# Nanobody designs against a nitrite reductase small subunit

The target was the assimilatory nitrite reductase (NAD(P)H) small subunit from Pseudomonadota.

Target sequence: MSNLATDYPAETTPAHHEDWLPIGHLDDIPRQGARVVARPEGDDIAIFRTADDALFAIGNRCPHQGGPLDQGLVHGHRVTCPLHGWRIQLEQGEAVAPDQGCVPRFPIRRDDRGNLYVRLTPVDAVKDAPET

Starting nanobody, numbered sequentially rather than by an antibody scheme: QVQLVESGGGLVQAGGSLKVSCAASGRTIRFFNVAWFRQAPGKEREFVSGITRGGSTDYADSVKGRFTISRDNTKNTVSLQMDSLKPEDTAVYYCAALLLSSDDLRRPSRWVYWGQGTQVTVSS

Computed backbone of the complex, before any changes:
């Protein structure tokens, strides 16, 4: 049994979180690309796969004007929004300076066979935005 | 989680029609991509038809023009209307569901949730 220790972007507190939701397989996500998962409420979740095979799950709506991040350019651990070119750092879901803003982050993991799992409750929902 | 249950299978004469349905419980089917696969004895499971969350459809060449996939989010079902049936259509038909978006619905290994299957038998 293995979890990808580097793929979980924040601390894991499983005792209080929803069960892991099976969503699909790693092979569905192209490297330097993304696929989406719908939620009952809120924006879609974009699941990014970087060139170095790291996975990140963030809200799909760019903090600037809501551009679809899943259609953005993925380079390194950043995605560039297709509307106005804001760059979002994938580990924390935060805009790269000098821009400001964030998107929710979601727990994501894969198993030994490449199956993917997500939780639909964002990581640390209470502190998901810094004060302005 | 979602549970899928197929129904509507049975015995039909060649040239006849049959409708199989996939009922979801636990979660609404409207957020899922859904596909039908089939498996005849001694053969690998093969793609029949799929419908994305957004309503785009795909059909295997062998069934195109004869089969119609449809989604009914009110009844939480996806159905496959099978017309002009041939003995070669005889198989167990499986419903599958997938939350993650995909631009290739045809690979059975990519699907997460599976029903138990319903037998369709077409006699000559």
């Amino acid at each position: 049994m293995s979890n990808l220790a580097t793929d979980y972007p924040a601390e894991t507190t499983p005792a209080h979180h929803e069960d892991w939701l099976p969503i699909g397989h790693l092979d569905d996500i192209p490297r330097q690309g993304a696929r989406v998962v719908a939620r009952p409420e809120g924006d879609d979740i974009a699941i990014f796969r970087t060139a170095d095979d790291a996975l990140f799950a963030i809200g799909n709506r760019c903090p600037h004007q809501g551009g679809p991040l899943d259609q953005g350019l993925v380079h390194g651990h950043r995605v560039t929004c297709p509307l106005h070119g804001w760059r979002i750092q994938l580990e924390q879901g935060e805009a790269v300076a000098p821009d400001q803003g964030c998107v929710p982050r979601f727990p994501i993991r894969r198993d030994d066979r490449g199956n993917l799992y997500v939780r639909l409750t964002p990581v640390d929902a209470v502190k998901d935005a810094p004060e302005t | 989680q979602v549970q899928l249950v197929e129904s509507g299978g049975g015995l039909v004469q060649a040239g006849g029609s049959l409708k199989v349905s996939c009922a979801a419980s636990g979660r609404t089917i409207r957020f899922f991509n859904v596909a039908w696969f089939r498996q005849a004895p001694g053969k690998e499971r093969e793609f029949v038809s799929g419908i994305t969350r957004g309503g785009s459809t795909d059909y295997a060449d062998s069934v195109k023009g004869r089969f119609t996939i449809s989604r009914d989010n009110t009844k939480n079902t996806v159905s496959l209307q099978m017309d002009s049936l041939k003995p070669e259509d005889t198989a167990v038909y499986y419903c599958a569901a997938l939350l993650l978006s995909s631009d290739d619905l045809r690979r059975p290994s990519r699907w997460v949730y599976w029903g138990q299957g319903t037998q369709v038998t077409v006699s000559s």

All structures and binding outcomes described here were predicted by computer, and none was measured in an experiment.

## 1. Val112→Asn

Val112, in the binder's CDR3 loop, rested against target Pro22 and Gly24. With Asn in its place, the running best, still the starting nanobody, was predicted to remain by far the better binder. Asn112 hydrogen-bonded to the backbone of target Gly24 but lost valine's packing. One hydrogen bond probably could not repay the cost of stripping water from an amide.

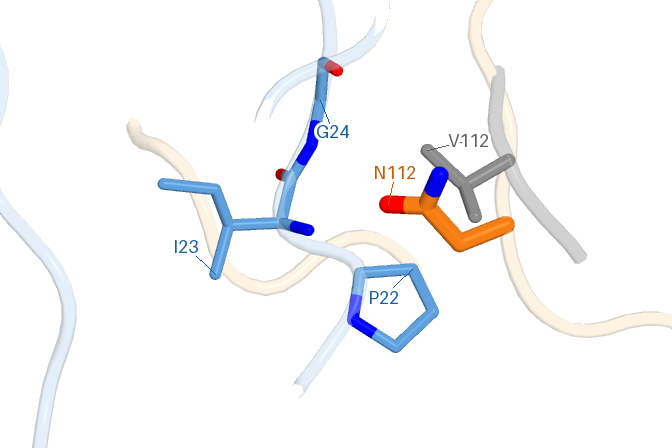
Val112→Asn beside target Pro22, Ile23 and Gly24, with the old side chain gray, the new one orange and target residues blue. Dashes in these pictures mark polar contacts in a single prediction; only those that persist from model to model count as bonds in the text.

## 2. Ser101→Tyr

Binder Ser101, in CDR3, hydrogen-bonded to the backbone of target Val36 through both its own backbone and its hydroxyl. Given Tyr, predicted binding dropped steeply. The design could not be placed reliably on the target. Tyrosine also has a hydroxyl, but its bulky ring probably held that group too far out to serve.

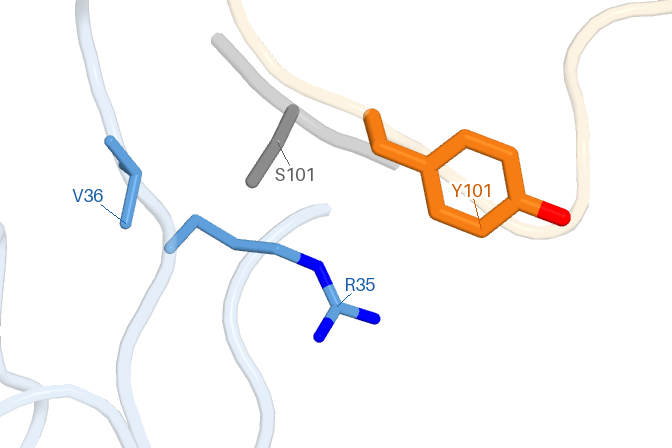
Ser101→Tyr with target Arg35 and Val36.

## 3. Leu98→Gly + Leu100→Tyr

In CDR3, Leu98 grazed target Ile23, Gly24 and Asp28. Binder Leu100 nestled among those residues and target Ile29, Arg35 and Ile47, sharing a backbone hydrogen bond with Ile23. Carrying both replacements, the design was predicted to bind far more weakly than the running best. No trustworthy complex emerged. Tyrosine may have crowded the site, or glycine loosened the loop, but their effects could not be separated.

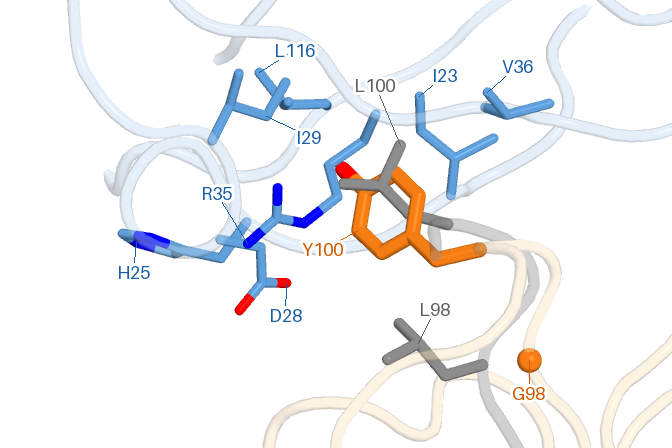
Leu98→Gly + Leu100→Tyr among target residues including Ile23, Asp28, Ile29 and Arg35.

## 4. Asp103→Gly

Asp103, in CDR3, formed a salt bridge with target Arg35. For Gly, the computed call was worse binding. Gly103 only brushed the arginine, so the likely cost was the lost charge pairing, perhaps compounded by a more flexible backbone.

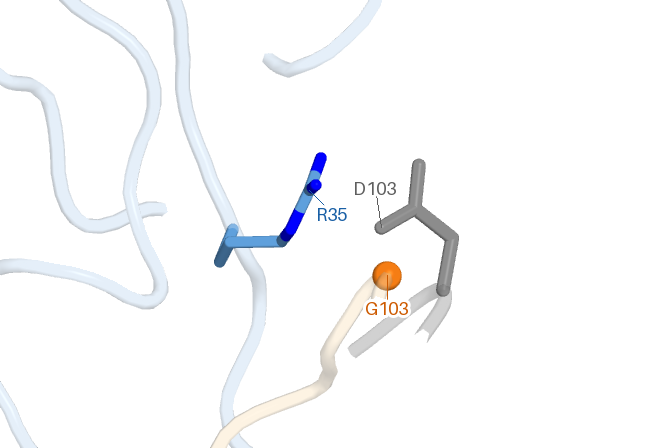
Asp103→Gly with target Arg35.

## 5. Leu99→Asp

Binder Leu99, also in CDR3, lay against target Leu21 and Ile23. If Asp went in, the running best was expected to stay much the better binder. The design's position on the target became uncertain. Those hydrophobic target side chains offered no partner for a carboxylate, which probably made the charge costly to bury.

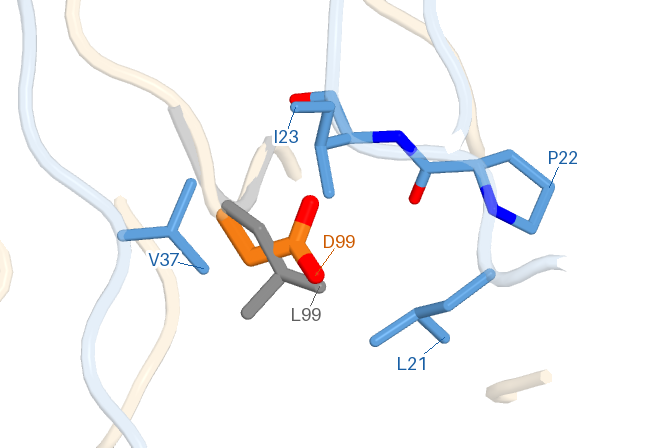
Leu99→Asp laid onto the earlier design's pose, with target Leu21, Pro22, Ile23 and Val37.

## 6. Leu98→Pro

Binder Leu98 made only glancing contact with target Ile23, Gly24 and Asp28. Given Pro, modelled binding fell sharply. No dependable arrangement of the two proteins was found. Proline restricts the backbone and lacks an amide hydrogen, so it may have distorted the start of CDR3.

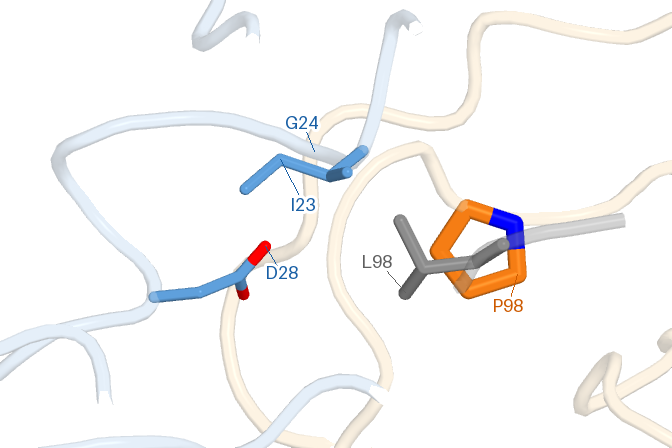
Leu98→Pro laid onto the earlier design's pose, with target Ile23, Gly24 and Asp28.

## 7. Leu98→Val

This replacement shortened the same binder leucine, which skimmed target Ile23, Gly24 and Asp28. Carrying Val, the design was predicted to bind more strongly and became the running best. Val98 still grazed target Ile23 and Gly24, while binder Tyr113 lost its hydrogen bond to the backbone of target Pro22. These contacts did not explain the gain. Valine's preference for an extended backbone may have steadied the loop.

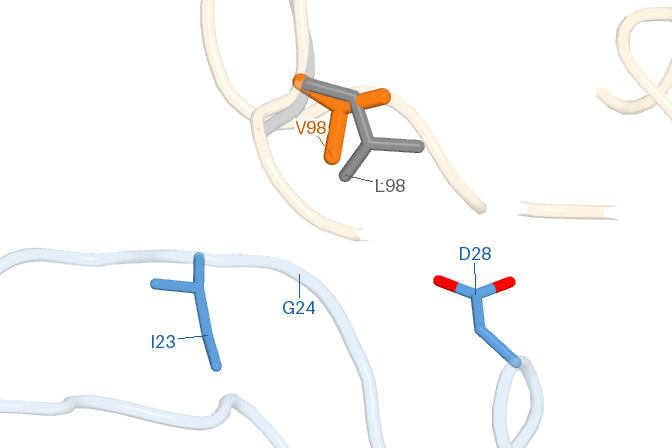
Leu98→Val with target Ile23, Gly24 and Asp28.

## 8. Ser101→Ala

Binder Ser101 still engaged the backbone of target Val36 through its main chain and hydroxyl. For Ala, the predicted verdict was far worse binding. The design had no reliable placement. Alanine removes only the hydroxyl, so this result and the tyrosine one suggested a need for a hydrogen-bonding group on a short side chain.

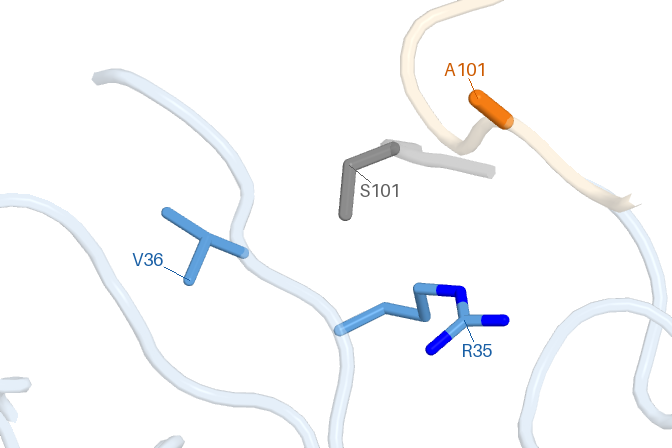
Ser101→Ala with target Arg35 and Val36.

## 9. Val112→Thr + Tyr113→Glu

In the running best, Val112 leaned on target Gly24, and its CDR3 neighbour Tyr113 lightly touched target Pro22. With both replaced, the running best was predicted to remain the better binder. Thr112 met target Pro22, Glu113 grazed it, and binder Leu100 gained contact with target Val37. Added polarity beside a nonpolar proline may have hurt, though neither replacement could be blamed alone.

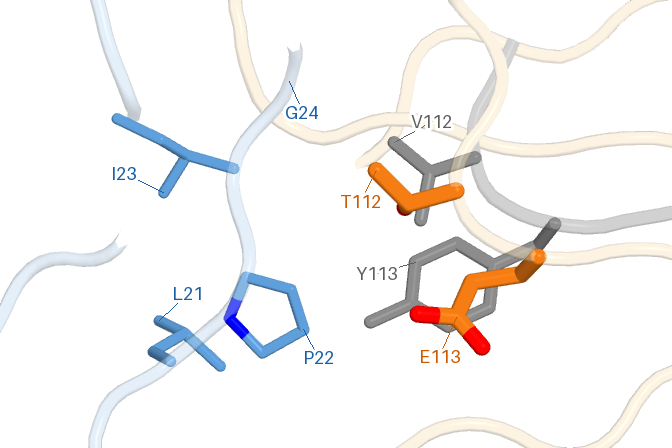
Val112→Thr + Tyr113→Glu with target Leu21, Pro22, Ile23 and Gly24.

## 10. Ser102→Leu + Ser109→Asp

In CDR3, Ser102 brushed target Asp28 and Arg35, while Ser109 had no lasting contact with the target. Given both replacements, predicted binding rose, and the pair joined Val98 in the running best. Leu102 settled against target Asp28, and Asp109 found no consistent partner. Binder Arg110 also gained contact with target His25, as did binder Val112 with target Pro22. Extra packing was a plausible cause, but neither replacement was tested alone.

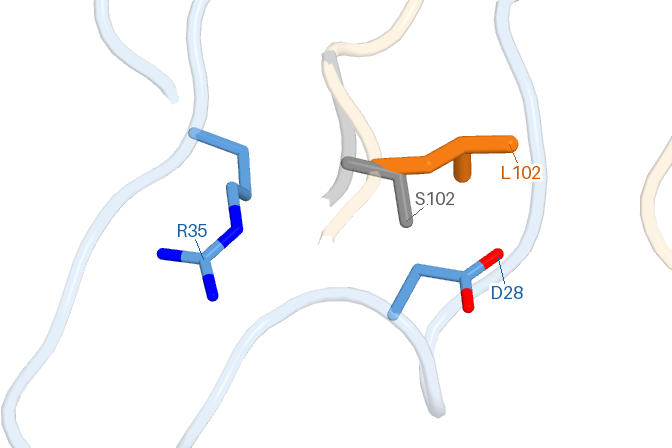
Ser102→Leu with target Asp28 and Arg35.

## 11. Leu100→Ser

Binder Leu100 sat among target Ile23, Gly24, Ile29, Arg35 and Ile47, its backbone hydrogen-bonded to that of Ile23. Carrying Ser, the design was expected to be a far weaker binder than the running best. No convincing bound structure resulted. Small, polar serine probably left this largely hydrophobic site unfilled.

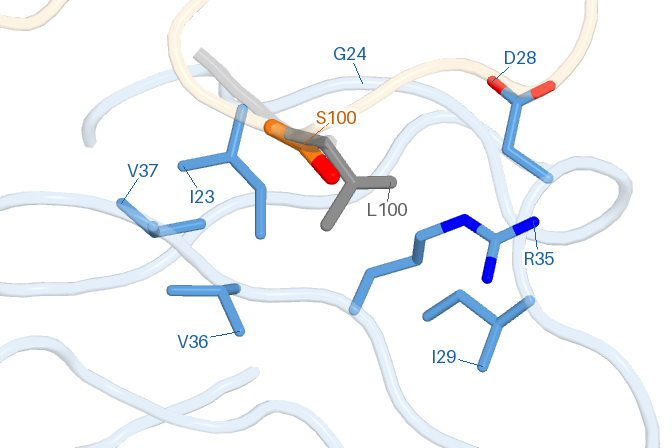
Leu100→Ser among target residues including Ile23, Gly24, Ile29 and Arg35.

## 12. Arg53→Lys

Arg53, in the binder's CDR2, lay against target Ala38 and formed a salt bridge with target Asp44. For Lys, the computed call was worse binding. Lys53 instead hydrogen-bonded to the backbone of target Val36, binder Ser101 lost its bonds there, and binder Asp103 came near the like charge of target Asp28. Positive charge alone seemed insufficient without arginine's reach and broad guanidinium group.

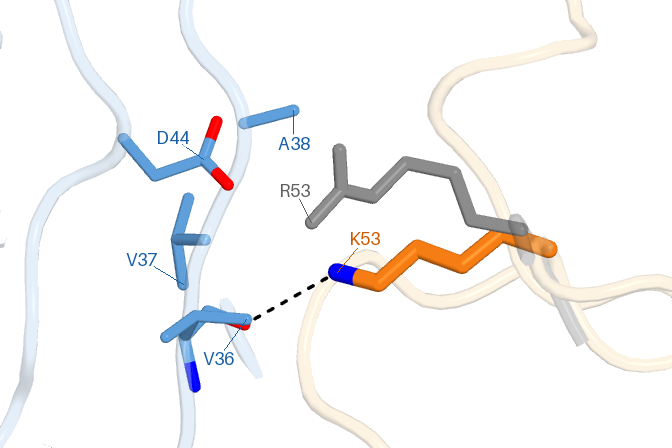
Arg53→Lys with target Val36, Val37, Ala38 and Asp44.

## 13. Val112→Leu

Binder Val112 now rested on target Pro22. If Leu took its place, the running best was predicted to keep its lead. Leu112 reached target Pro22, Ile23 and Gly24, so wider contact did not translate into a better design. The contacts left the loss unexplained, although the longer side chain may have fitted with some strain.

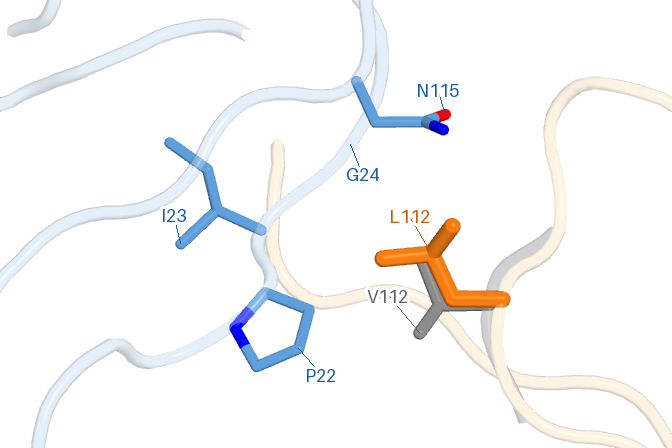
Val112→Leu with target Pro22, Ile23, Gly24 and Asn115.

## 14. Phe31→Tyr + Tyr113→Gly

Phe31, in the binder's CDR1, covered target Ala38, Arg39 and Pro40, while binder Tyr113 skimmed target Leu21 and Pro22. Given both replacements, computed binding dropped a long way. The binding geometry was left unresolved. Either the added hydroxyl at position 31 or the missing side chain at 113 could have been responsible.

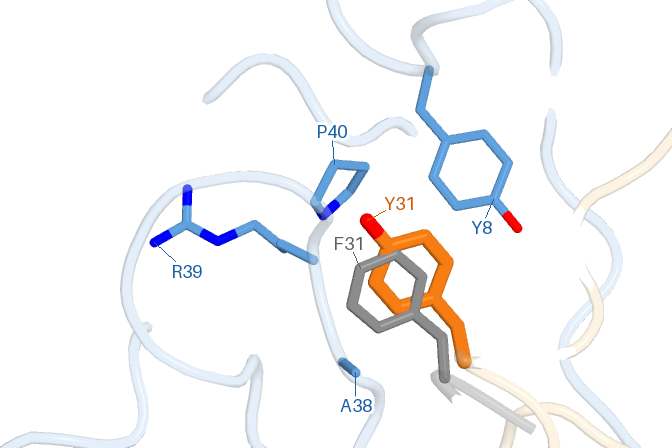
Phe31→Tyr with target Tyr8, Ala38, Arg39 and Pro40.

## 15. Tyr113→Val

Binder Tyr113 made only marginal contact with target Leu21 and Pro22. Carrying Val, the design was predicted to bind much more weakly than the running best. Val113 kept no regular contact with the target. So small a contact change hardly explained so large a loss, and tyrosine may instead have supported the shape of CDR3.

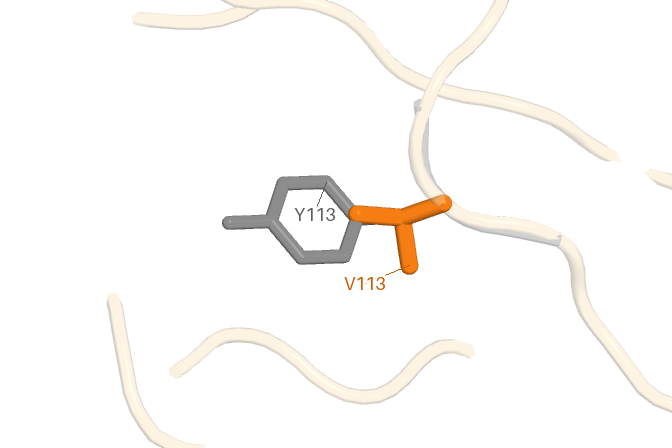
Tyr113→Val, with the old binder laid onto the new pose and no target residue near enough to draw.

## 16. Val112→Ala

This replacement trimmed binder Val112 where it met target Pro22. The predicted verdict was worse binding. Ala112 scarcely reached that proline, although binder Tyr113 now pressed against it. With smaller, larger and more polar residues all faring worse, position 112 appeared to suit valine's size and nonpolar character.

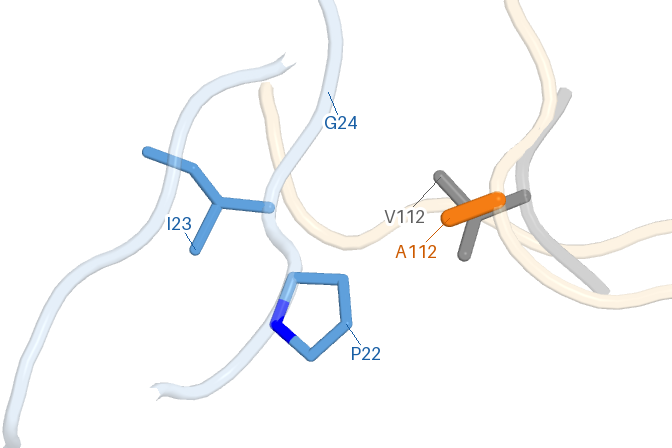
Val112→Ala with target Pro22, Ile23 and Gly24.

## 17. Phe31→Leu

Binder Phe31 lay across target Ala38, Arg39 and Pro40. With Leu there, the running best was predicted to be outperformed, and the replacement was kept. Leu31 held the same partners, and binder Arg30 gained a hydrogen bond to the backbone of target Pro40. The aromatic ring seemed dispensable, and a smaller hydrophobic side chain may have let CDR1 settle more favorably.

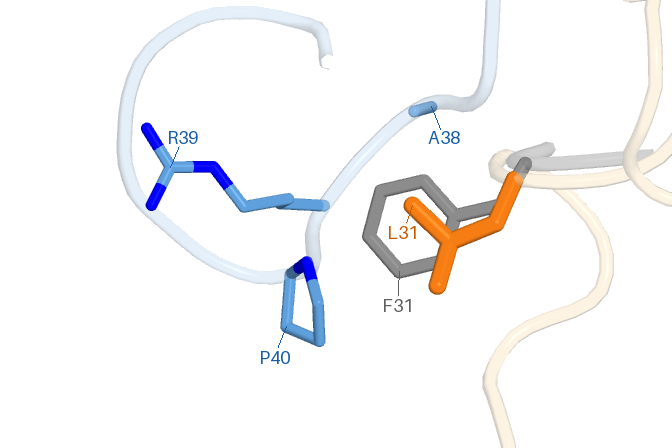
Phe31→Leu with target Ala38, Arg39 and Pro40.

## The final design

The best design overall carried Phe31→Leu + Leu98→Val + Ser102→Leu + Ser109→Asp. It was predicted to bind far better than the starting nanobody, and its interface was modelled with confidence.

Final sequence: QVQLVESGGGLVQAGGSLKVSCAASGRTIRLFNVAWFRQAPGKEREFVSGITRGGSTDYADSVKGRFTISRDNTKNTVSLQMDSLKPEDTAVYYCAAVLLSLDDLRRPDRWVYWGQGTQVTVSS

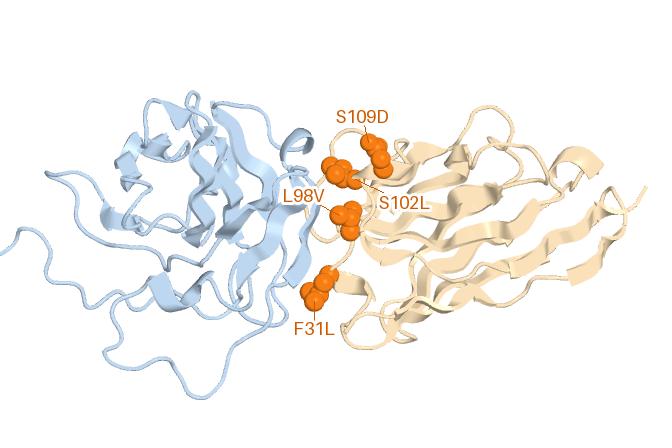
The whole final complex, with the target pale blue, the binder pale orange and the side chains that differ from the start as orange spheres.

## What this target wants from a binder

The predictions favored an interface centred on CDR3. Hydrophobic Leu99 covered target Leu21 and Ile23, while binder Leu100 filled the site around target Ile23, Ile29 and Ile47. Binder positions 100 and 101 hydrogen-bonded to the target's backbone, with serine's short, hydroxyl-bearing side chain preferred at 101.

Around this core, they favored complementary charges: binder Arg53 with target Asp44, binder Asp103 with target Arg35, and binder Arg110, which was never varied, with target Asp27 and Asp28. At the binder's nonpolar positions, fit appeared to matter more than bulk, with leucine preferred at 31 and valine at 98 and 112. Leu102 and Asp109 were supported only as a pair.

In the binder, the predictions argued against a negative charge at 99, a small polar residue at 100, lysine at 53, glycine at 103 and any tested departure from Ser101 or Val112. They also disfavored proline at 98 and valine at 113, two positions that mattered far more than their light contact with the target suggested.